Reading a nanobody's interface with MutT

The target is MutT from Helcobacillus, an 8-oxo-dGTP pyrophosphatase of the NUDIX family. The site spans two of its helices and the neighbouring loops.

Target sequence: MSTPPSPDRVPAFLDALRTHLAAERPWADVPAQDGAVSDSAVLALISGTSLDDAAILIEERAHTMRSQPAQFALPGGRRDPGDATAEATAVRETWEEVGLSADRFTVLGALPPVVLALRDIRVVPVIAWMPSAPASLTLSEAEVHRVLCPPLRGPGSLSDPAVVCWARAMGRSMGEAYDLPQDPDDPDDDAFVWGFTAGLLRRLLAAIDPSLVVEPTEERPVPAYRVWRPAG

Starting nanobody (VHH): DVQLVESGGGLVQPGGSLRLSCAASESLTDNDEMAWYRQGPGEQRELVAVILSGGRTQYADSVKGRFTISRDNAKNMVYLLMSNLRPEDTAVYYCNRLVGGPWGQGTQVTVSS

Computed backbone of the complex, before any changes:
Amino acid sequence: MSTPPSPDRVPAFLDALRTHLAAERPWADVPAQDGAVSDSAVLALISGTSLDDAAILIEERAHTMRSQPAQFALPGGRRDPGDATAEATAVRETWEEVGLSADRFTVLGALPPVVLALRDIRVVPVIAWMPSAPASLTLSEAEVHRVLCPPLRGPGSLSDPAVVCWARAMGRSMGEAYDLPQDPDDPDDDAFVWGFTAGLLRRLLAAIDPSLVVEPTEERPVPAYRVWRPAG
Amino acid sequence: DVQLVESGGGLVQPGGSLRLSCAASESLTDNDEMAWYRQGPGEQRELVAVILSGGRTQYADSVKGRFTISRDNAKNMVYLLMSNLRPEDTAVYYCNRLVGGPWGQGTQVTVSS
């Protein structure tokens, strides 16, 4: 079994993020606040050796799921009884969902939890790094439709003004979004990242380098099949 | 929704200082990441300062060393201390949560002799 990349290999473009993560309390160990709050964790996996080749792994949830079908998310899920920490949850869920083992990346720390008050869920973003975007992954067909690794900088990236937009859904503005480039060989393909995940990406980009945070100039509609309503 | 009201703008000479305030309608915590943005005449709104969780700050290169973002959670306030102001800092300044939220009306800063 190989071992995770050494922390000494983490590139300099992540220095500000690492300083931020080290100066915070170890959010990866945050205990449940009360018995009603559901604990979840996600993995924000950054790849690359510089901002020019940096990317972040996201997944499109399987279209057959009962909850949030076809939405883009970071790999992750609910804490199991065997998970001692939020880090353990994020690492386990990443393996289960996309087949990426813990020896492939280095955990850098975690950001403070985000509480989804309407769902009574607490989500801890766990931050990790690997030298290059993962090749070939074995996806859980029940949970994951596909994986994308959008770049942080350059054309088609999370900091490209052509990508960054305001999401419009249900007749109103729904906040920041990323309208990632379509596959030119699939006219029905789109990759519209909005909602909770877009917010997490924006937080991560600001912590890495504020210049990566681009303000939207136009609204774009969320594709209807990506707008999820709880069963009524 | 958190409502945010900016104040403290005005006319100031080059090299001068101003302190902008942002009053929040709901409690702020160390987990609430807040930012100051500005929009100059004919320009797009840009992020100039952010206060991350736990109080760490980051700045756009154009204002680094001259601007300081801070917060007072007991008063539900976020501040932007602007020093050594330049004509190119002329803009409407907005406070917002880093993630989402409606924009306030902003506060005008004009740097002119």

Structures and outcomes here are all inferred from computer predictions, and none is measured. Residues are numbered sequentially along each chain, without an antibody scheme.

At the start, the binder's CDR2 lies against the helix bearing target H20. All three CDRs reach the helix bearing target R202, R203, A206 and A207, while the framework meets the loop beyond it. Each step makes replacements in the template, meaning the best design so far, and is compared with it.

1. What is the predicted effect on binding of G54A with L98I? It is reduced. In the template, binder G54 only grazes target E24, while L98 in CDR3 rests on target R203 and A206 and hydrogen-bonds to R202 through its backbone. The variant has no reliable placement. Isoleucine branches closer to the backbone and may fit less well, but either replacement could be responsible.

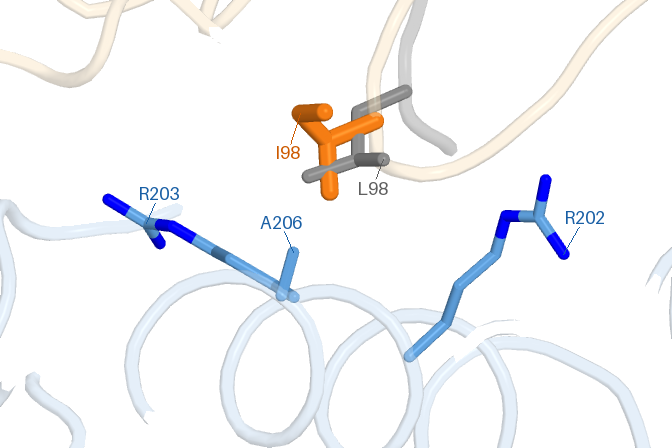
L98I beside target R202, R203 and A206, with the old side chain gray, the new one orange and target residues blue. Each close-up shows one of several predicted models, with close polar atoms joined by dashes; the description keeps to bonds found in a majority of the models.

2. Would L52S with G100R be worth keeping? No, predicted binding declines. Binder L52 in CDR2 covers target H20 and A207, and the backbone of G100 in CDR3 hydrogen-bonds to target E176. Serine offers less nonpolar surface, and arginine adds bulk where there was no side chain. Either could matter, as the model cannot position this variant with certainty.

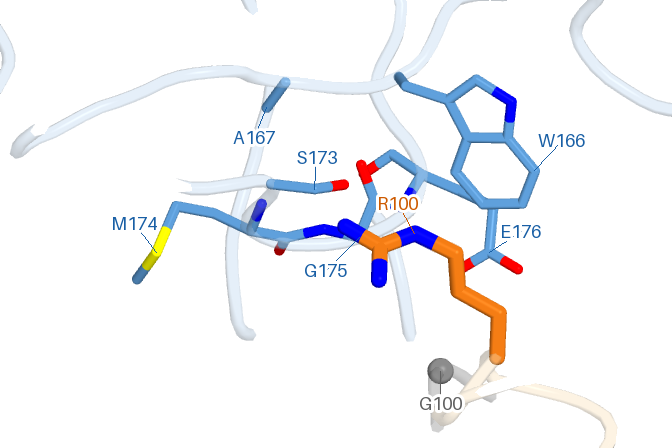
G100R overlaid on the template's pose, near target W166, M174 and E176.

3. Does G54A with Q58K weaken predicted binding? Yes, it does. Binder Q58 in CDR2 hydrogen-bonds to the backbone of target A207 and leans on P210. Lysine trades that neutral amide for a longer, charged group, and no dependable pose emerges. G54A is also present in step 1 and is never tried alone, so lysine's share is unclear.

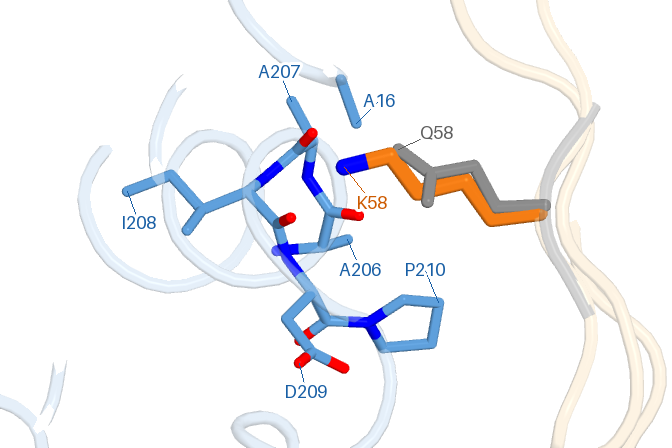
Q58K overlaid on the template's pose, near target A206, A207 and P210.

4. What does S53K do to predicted binding? It lowers it. Binder S53 in CDR2 hydrogen-bonds to target H20 and sits against P112. With lysine, the nanobody's position becomes uncertain. A long side chain may be hard to fit here, and its positive charge would lie near target R203.

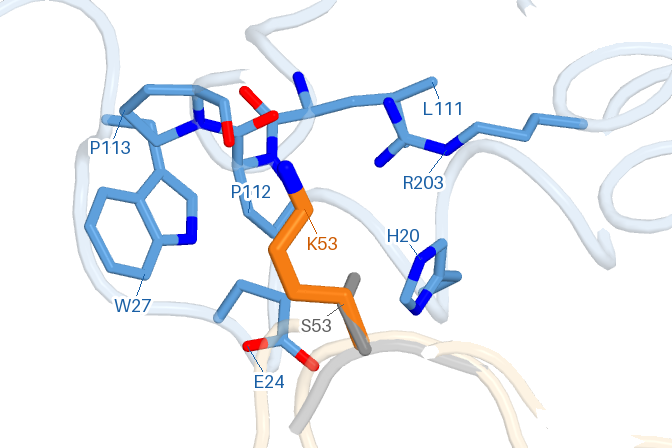
S53K overlaid on the template's pose, near target H20, P112 and R203.

5. If G55L and L98G were adopted together, would they help? No, binding is expected to fall. Binder G55 in CDR2 has no lasting contact with the target, but glycine at 98 removes the side chain that lies on target R203 and A206. That is a plausible cause, although leucine at 55 might also distort its loop. No trustworthy pose is available to tell them apart.

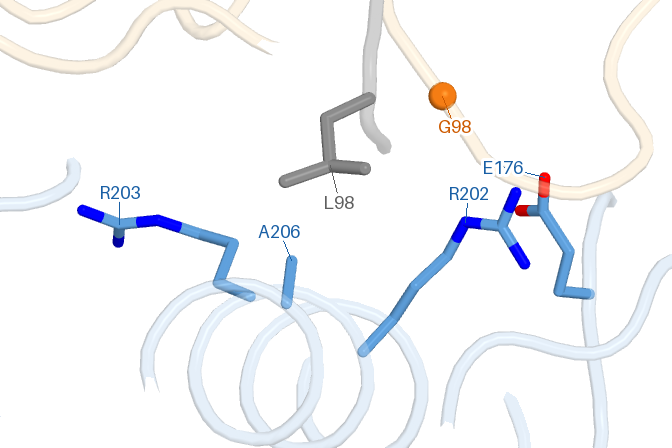
L98G overlaid on the template's pose, near target R202, R203 and A206.

6. Does V99P weaken modelled binding? Yes. Binder V99 nestles against target G199 and R203, between two CDR3 residues that make backbone hydrogen bonds. The variant finds no convincing placement. Proline restricts the backbone and lacks an amide hydrogen, so it may disturb this whole stretch.

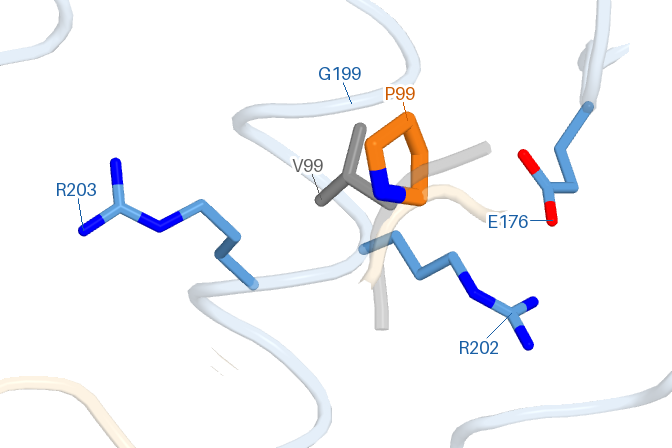
V99P overlaid on the template's pose, near target E176, G199, R202 and R203.

7. What is the predicted consequence of Q58N for binding? It is enhanced. Binder Q58 hydrogen-bonds to the backbone of target A207, whereas N58 reaches the backbone of both A206 and A207 and still touches P210. Carbonyl groups at the end of a helix often lack partners, and the shorter amide seems better placed to serve them. Q58N joins the template.

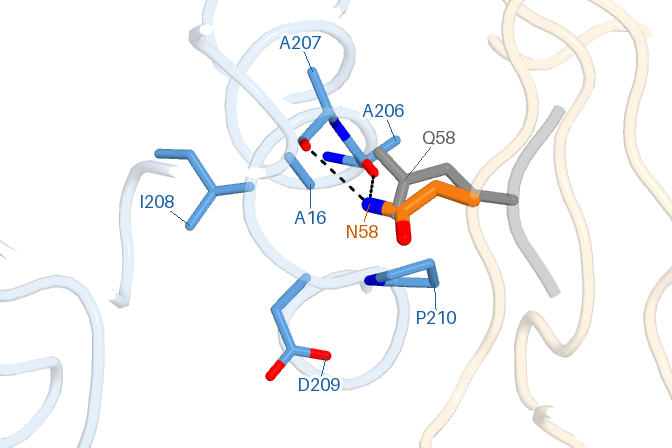
Q58N beside target A206, A207 and P210.

8. Would E33V with V99R be worth adopting? No, predicted binding drops sharply. Binder E33 in CDR1 lies along target R203 and forms a salt bridge with it, while V99 now touches G199, R202 and R203. The pair removes a negative charge and adds a positive one beside two target arginines. Repulsion or crowding could explain why no credible pose remains, though neither replacement is isolated.

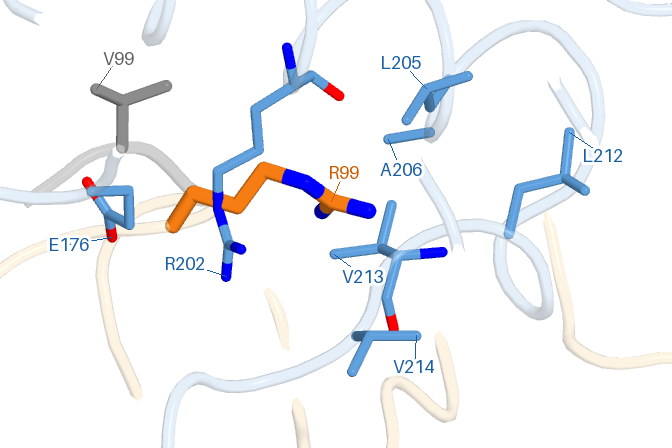
V99R overlaid on the template's pose, near target E176, R202 and A206.

9. Does L98E weaken predicted binding? Yes, severely, and the model no longer settles on a pose. An acid might seem a natural partner for target R202 and R203, but binder L98 provides nonpolar contact with R203 and A206. Burying a carboxylate there probably costs more than the nearby charges repay.

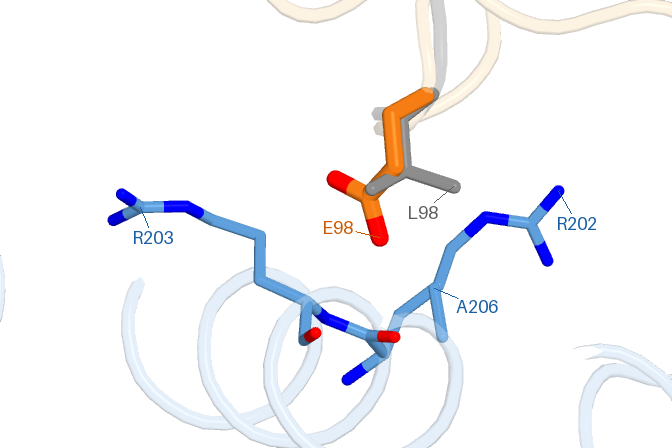
L98E overlaid on the template's pose, near target R202, R203 and A206.

10. How does E33Y affect predicted binding? It is essentially unaltered. Binder Y33 still lies against target R203 but cannot form the salt bridge. Elsewhere, binder L98 gains contact with target R202, and binder R45 loses contact with target E215. An aromatic ring against arginine may make up for the missing charge pair. The template keeps E33.

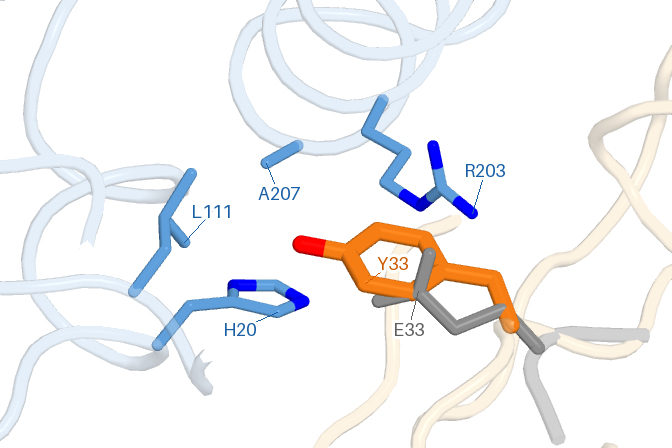
E33Y beside target H20, L111, R203 and A207.

11. Are L52Q and L98D together worth keeping? No, expected binding declines steeply. Both swap a binder leucine for a polar residue, at 52 over target H20 and A207, and at 98 over R203 and A206. The resulting pose is unreliable. Step 9 suggests that an acid at 98 could be enough to cause this, leaving the effect of L52Q unknown.

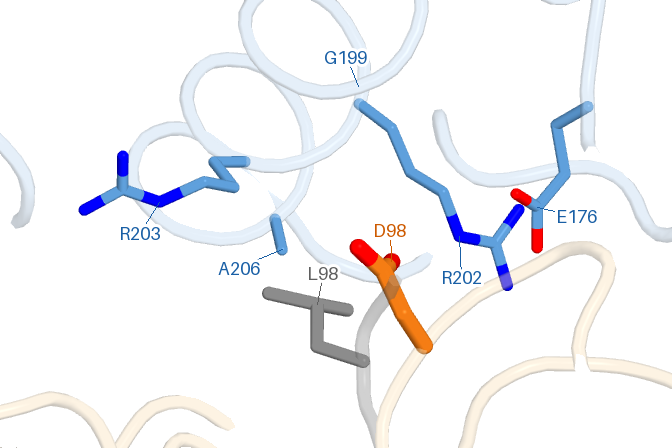
L98D overlaid on the template's pose, near target R202, R203 and A206.

12. Does D32T with E33D weaken predicted binding? No, it strengthens it. Binder position 32 in CDR1 makes no consistent target contact before or after. D33 keeps the salt bridge to target R203 without lying along it as E33 does. The pose shifts, and binder L52, S53 and V99 lose their packing against target A207, P112 and R203, respectively. These contacts do not explain the gain, and neither replacement can take sole credit. Both enter the template.

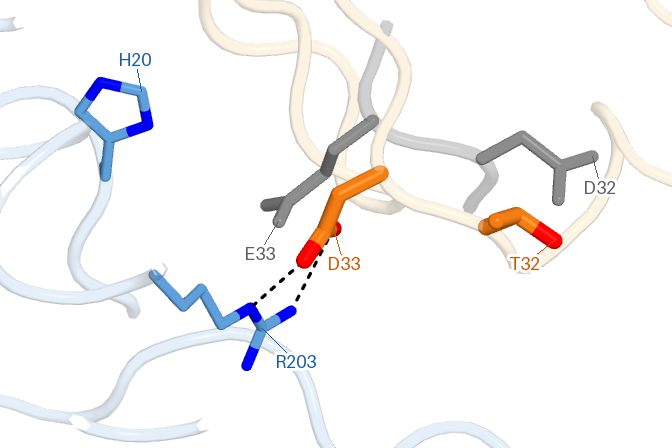
E33D and D32T, with target H20 and R203.

13. What is the predicted binding consequence of R56A? It is greatly enhanced. Binder R56 in CDR2 hydrogen-bonds to the backbone of target T19 and rests on H20, and alanine keeps only the H20 contact. The pose moves again, and binder N31 gains a hydrogen bond to target Q33. Removing a long, charged side chain may let the nanobody seat more comfortably, outweighing the lost bond. R56A is carried forward.

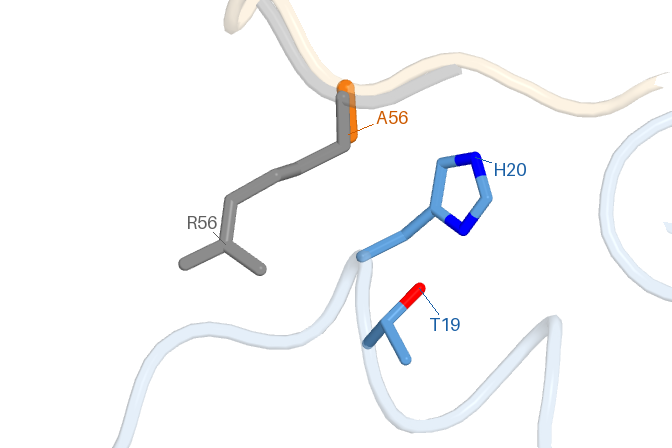
R56A beside target T19 and H20.

14. If S53E and T57S were adopted, would they be worth keeping? No, modelled binding declines. In the current template, binder S53 hydrogen-bonds to target R203, and the backbone of T57 in CDR2 bonds to target H20. Both bonds disappear: E53 only brushes P112 and R203, and S57 hardly reaches H20. Binder N31 also loses its bond to target Q33, and binder D30 comes close to the like-charged target D34. As in step 4, a long side chain at 53 may fit poorly, but T57S could contribute.

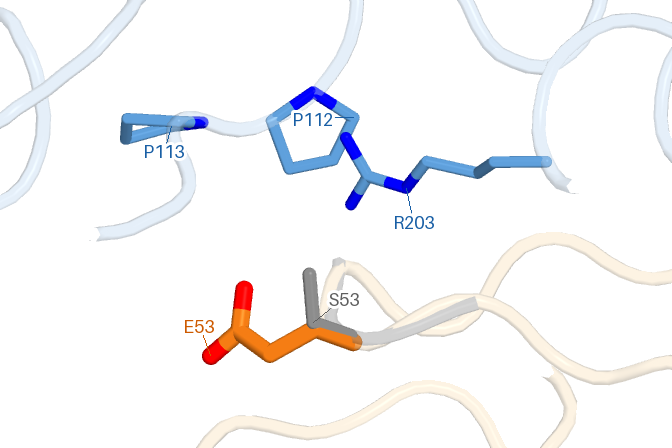
S53E beside target P112, P113 and R203.

The best design is the template from step 13, carrying D32T, E33D, R56A and Q58N. Its interface is modelled with confidence, and its predicted binding is far better than at the start.

Final sequence: DVQLVESGGGLVQPGGSLRLSCAASESLTDNTDMAWYRQGPGEQRELVAVILSGGATNYADSVKGRFTISRDNAKNMVYLLMSNLRPEDTAVYYCNRLVGGPWGQGTQVTVSS

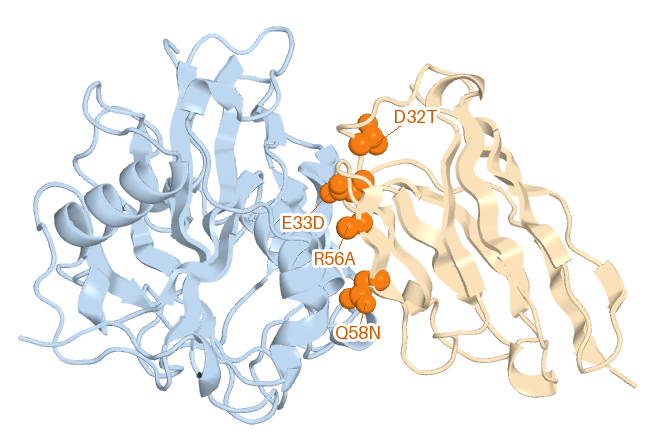
The final complex, with the target pale blue, the binder pale orange and side chains that differ from the start as orange spheres.

The predictions favor an interface centred on the target helix from G199 to A207. In the binder's CDR3, leucine at 98 covers target R203 and A206, valine at 99 meets G199, and the backbone at 98 and 100 bonds to R202 and E176. Target R203 pairs with aspartate at binder 33 and serine at 53, although tyrosine at 33 does about as well as glutamate. Asparagine at binder 58 suits the target backbone at A206 and A207.

Around target H20, the favored design has leucine at binder 52, a small alanine at 56 and a backbone bond from T57. Binder N31 reaches target Q33, while framework Y37 meets target R202 and E215, and L47 covers P210 and V213. These last three binder positions are untested by replacement.

The predictions argue against an acid at binder 98, proline at 99, lysine at 53 and arginine at 56. More tentatively, since the evidence comes from paired replacements, they discourage polar residues at 52, glutamate at 53, added positive charge at 58, 99 or 100, and giving up the glycines at 54 and 55.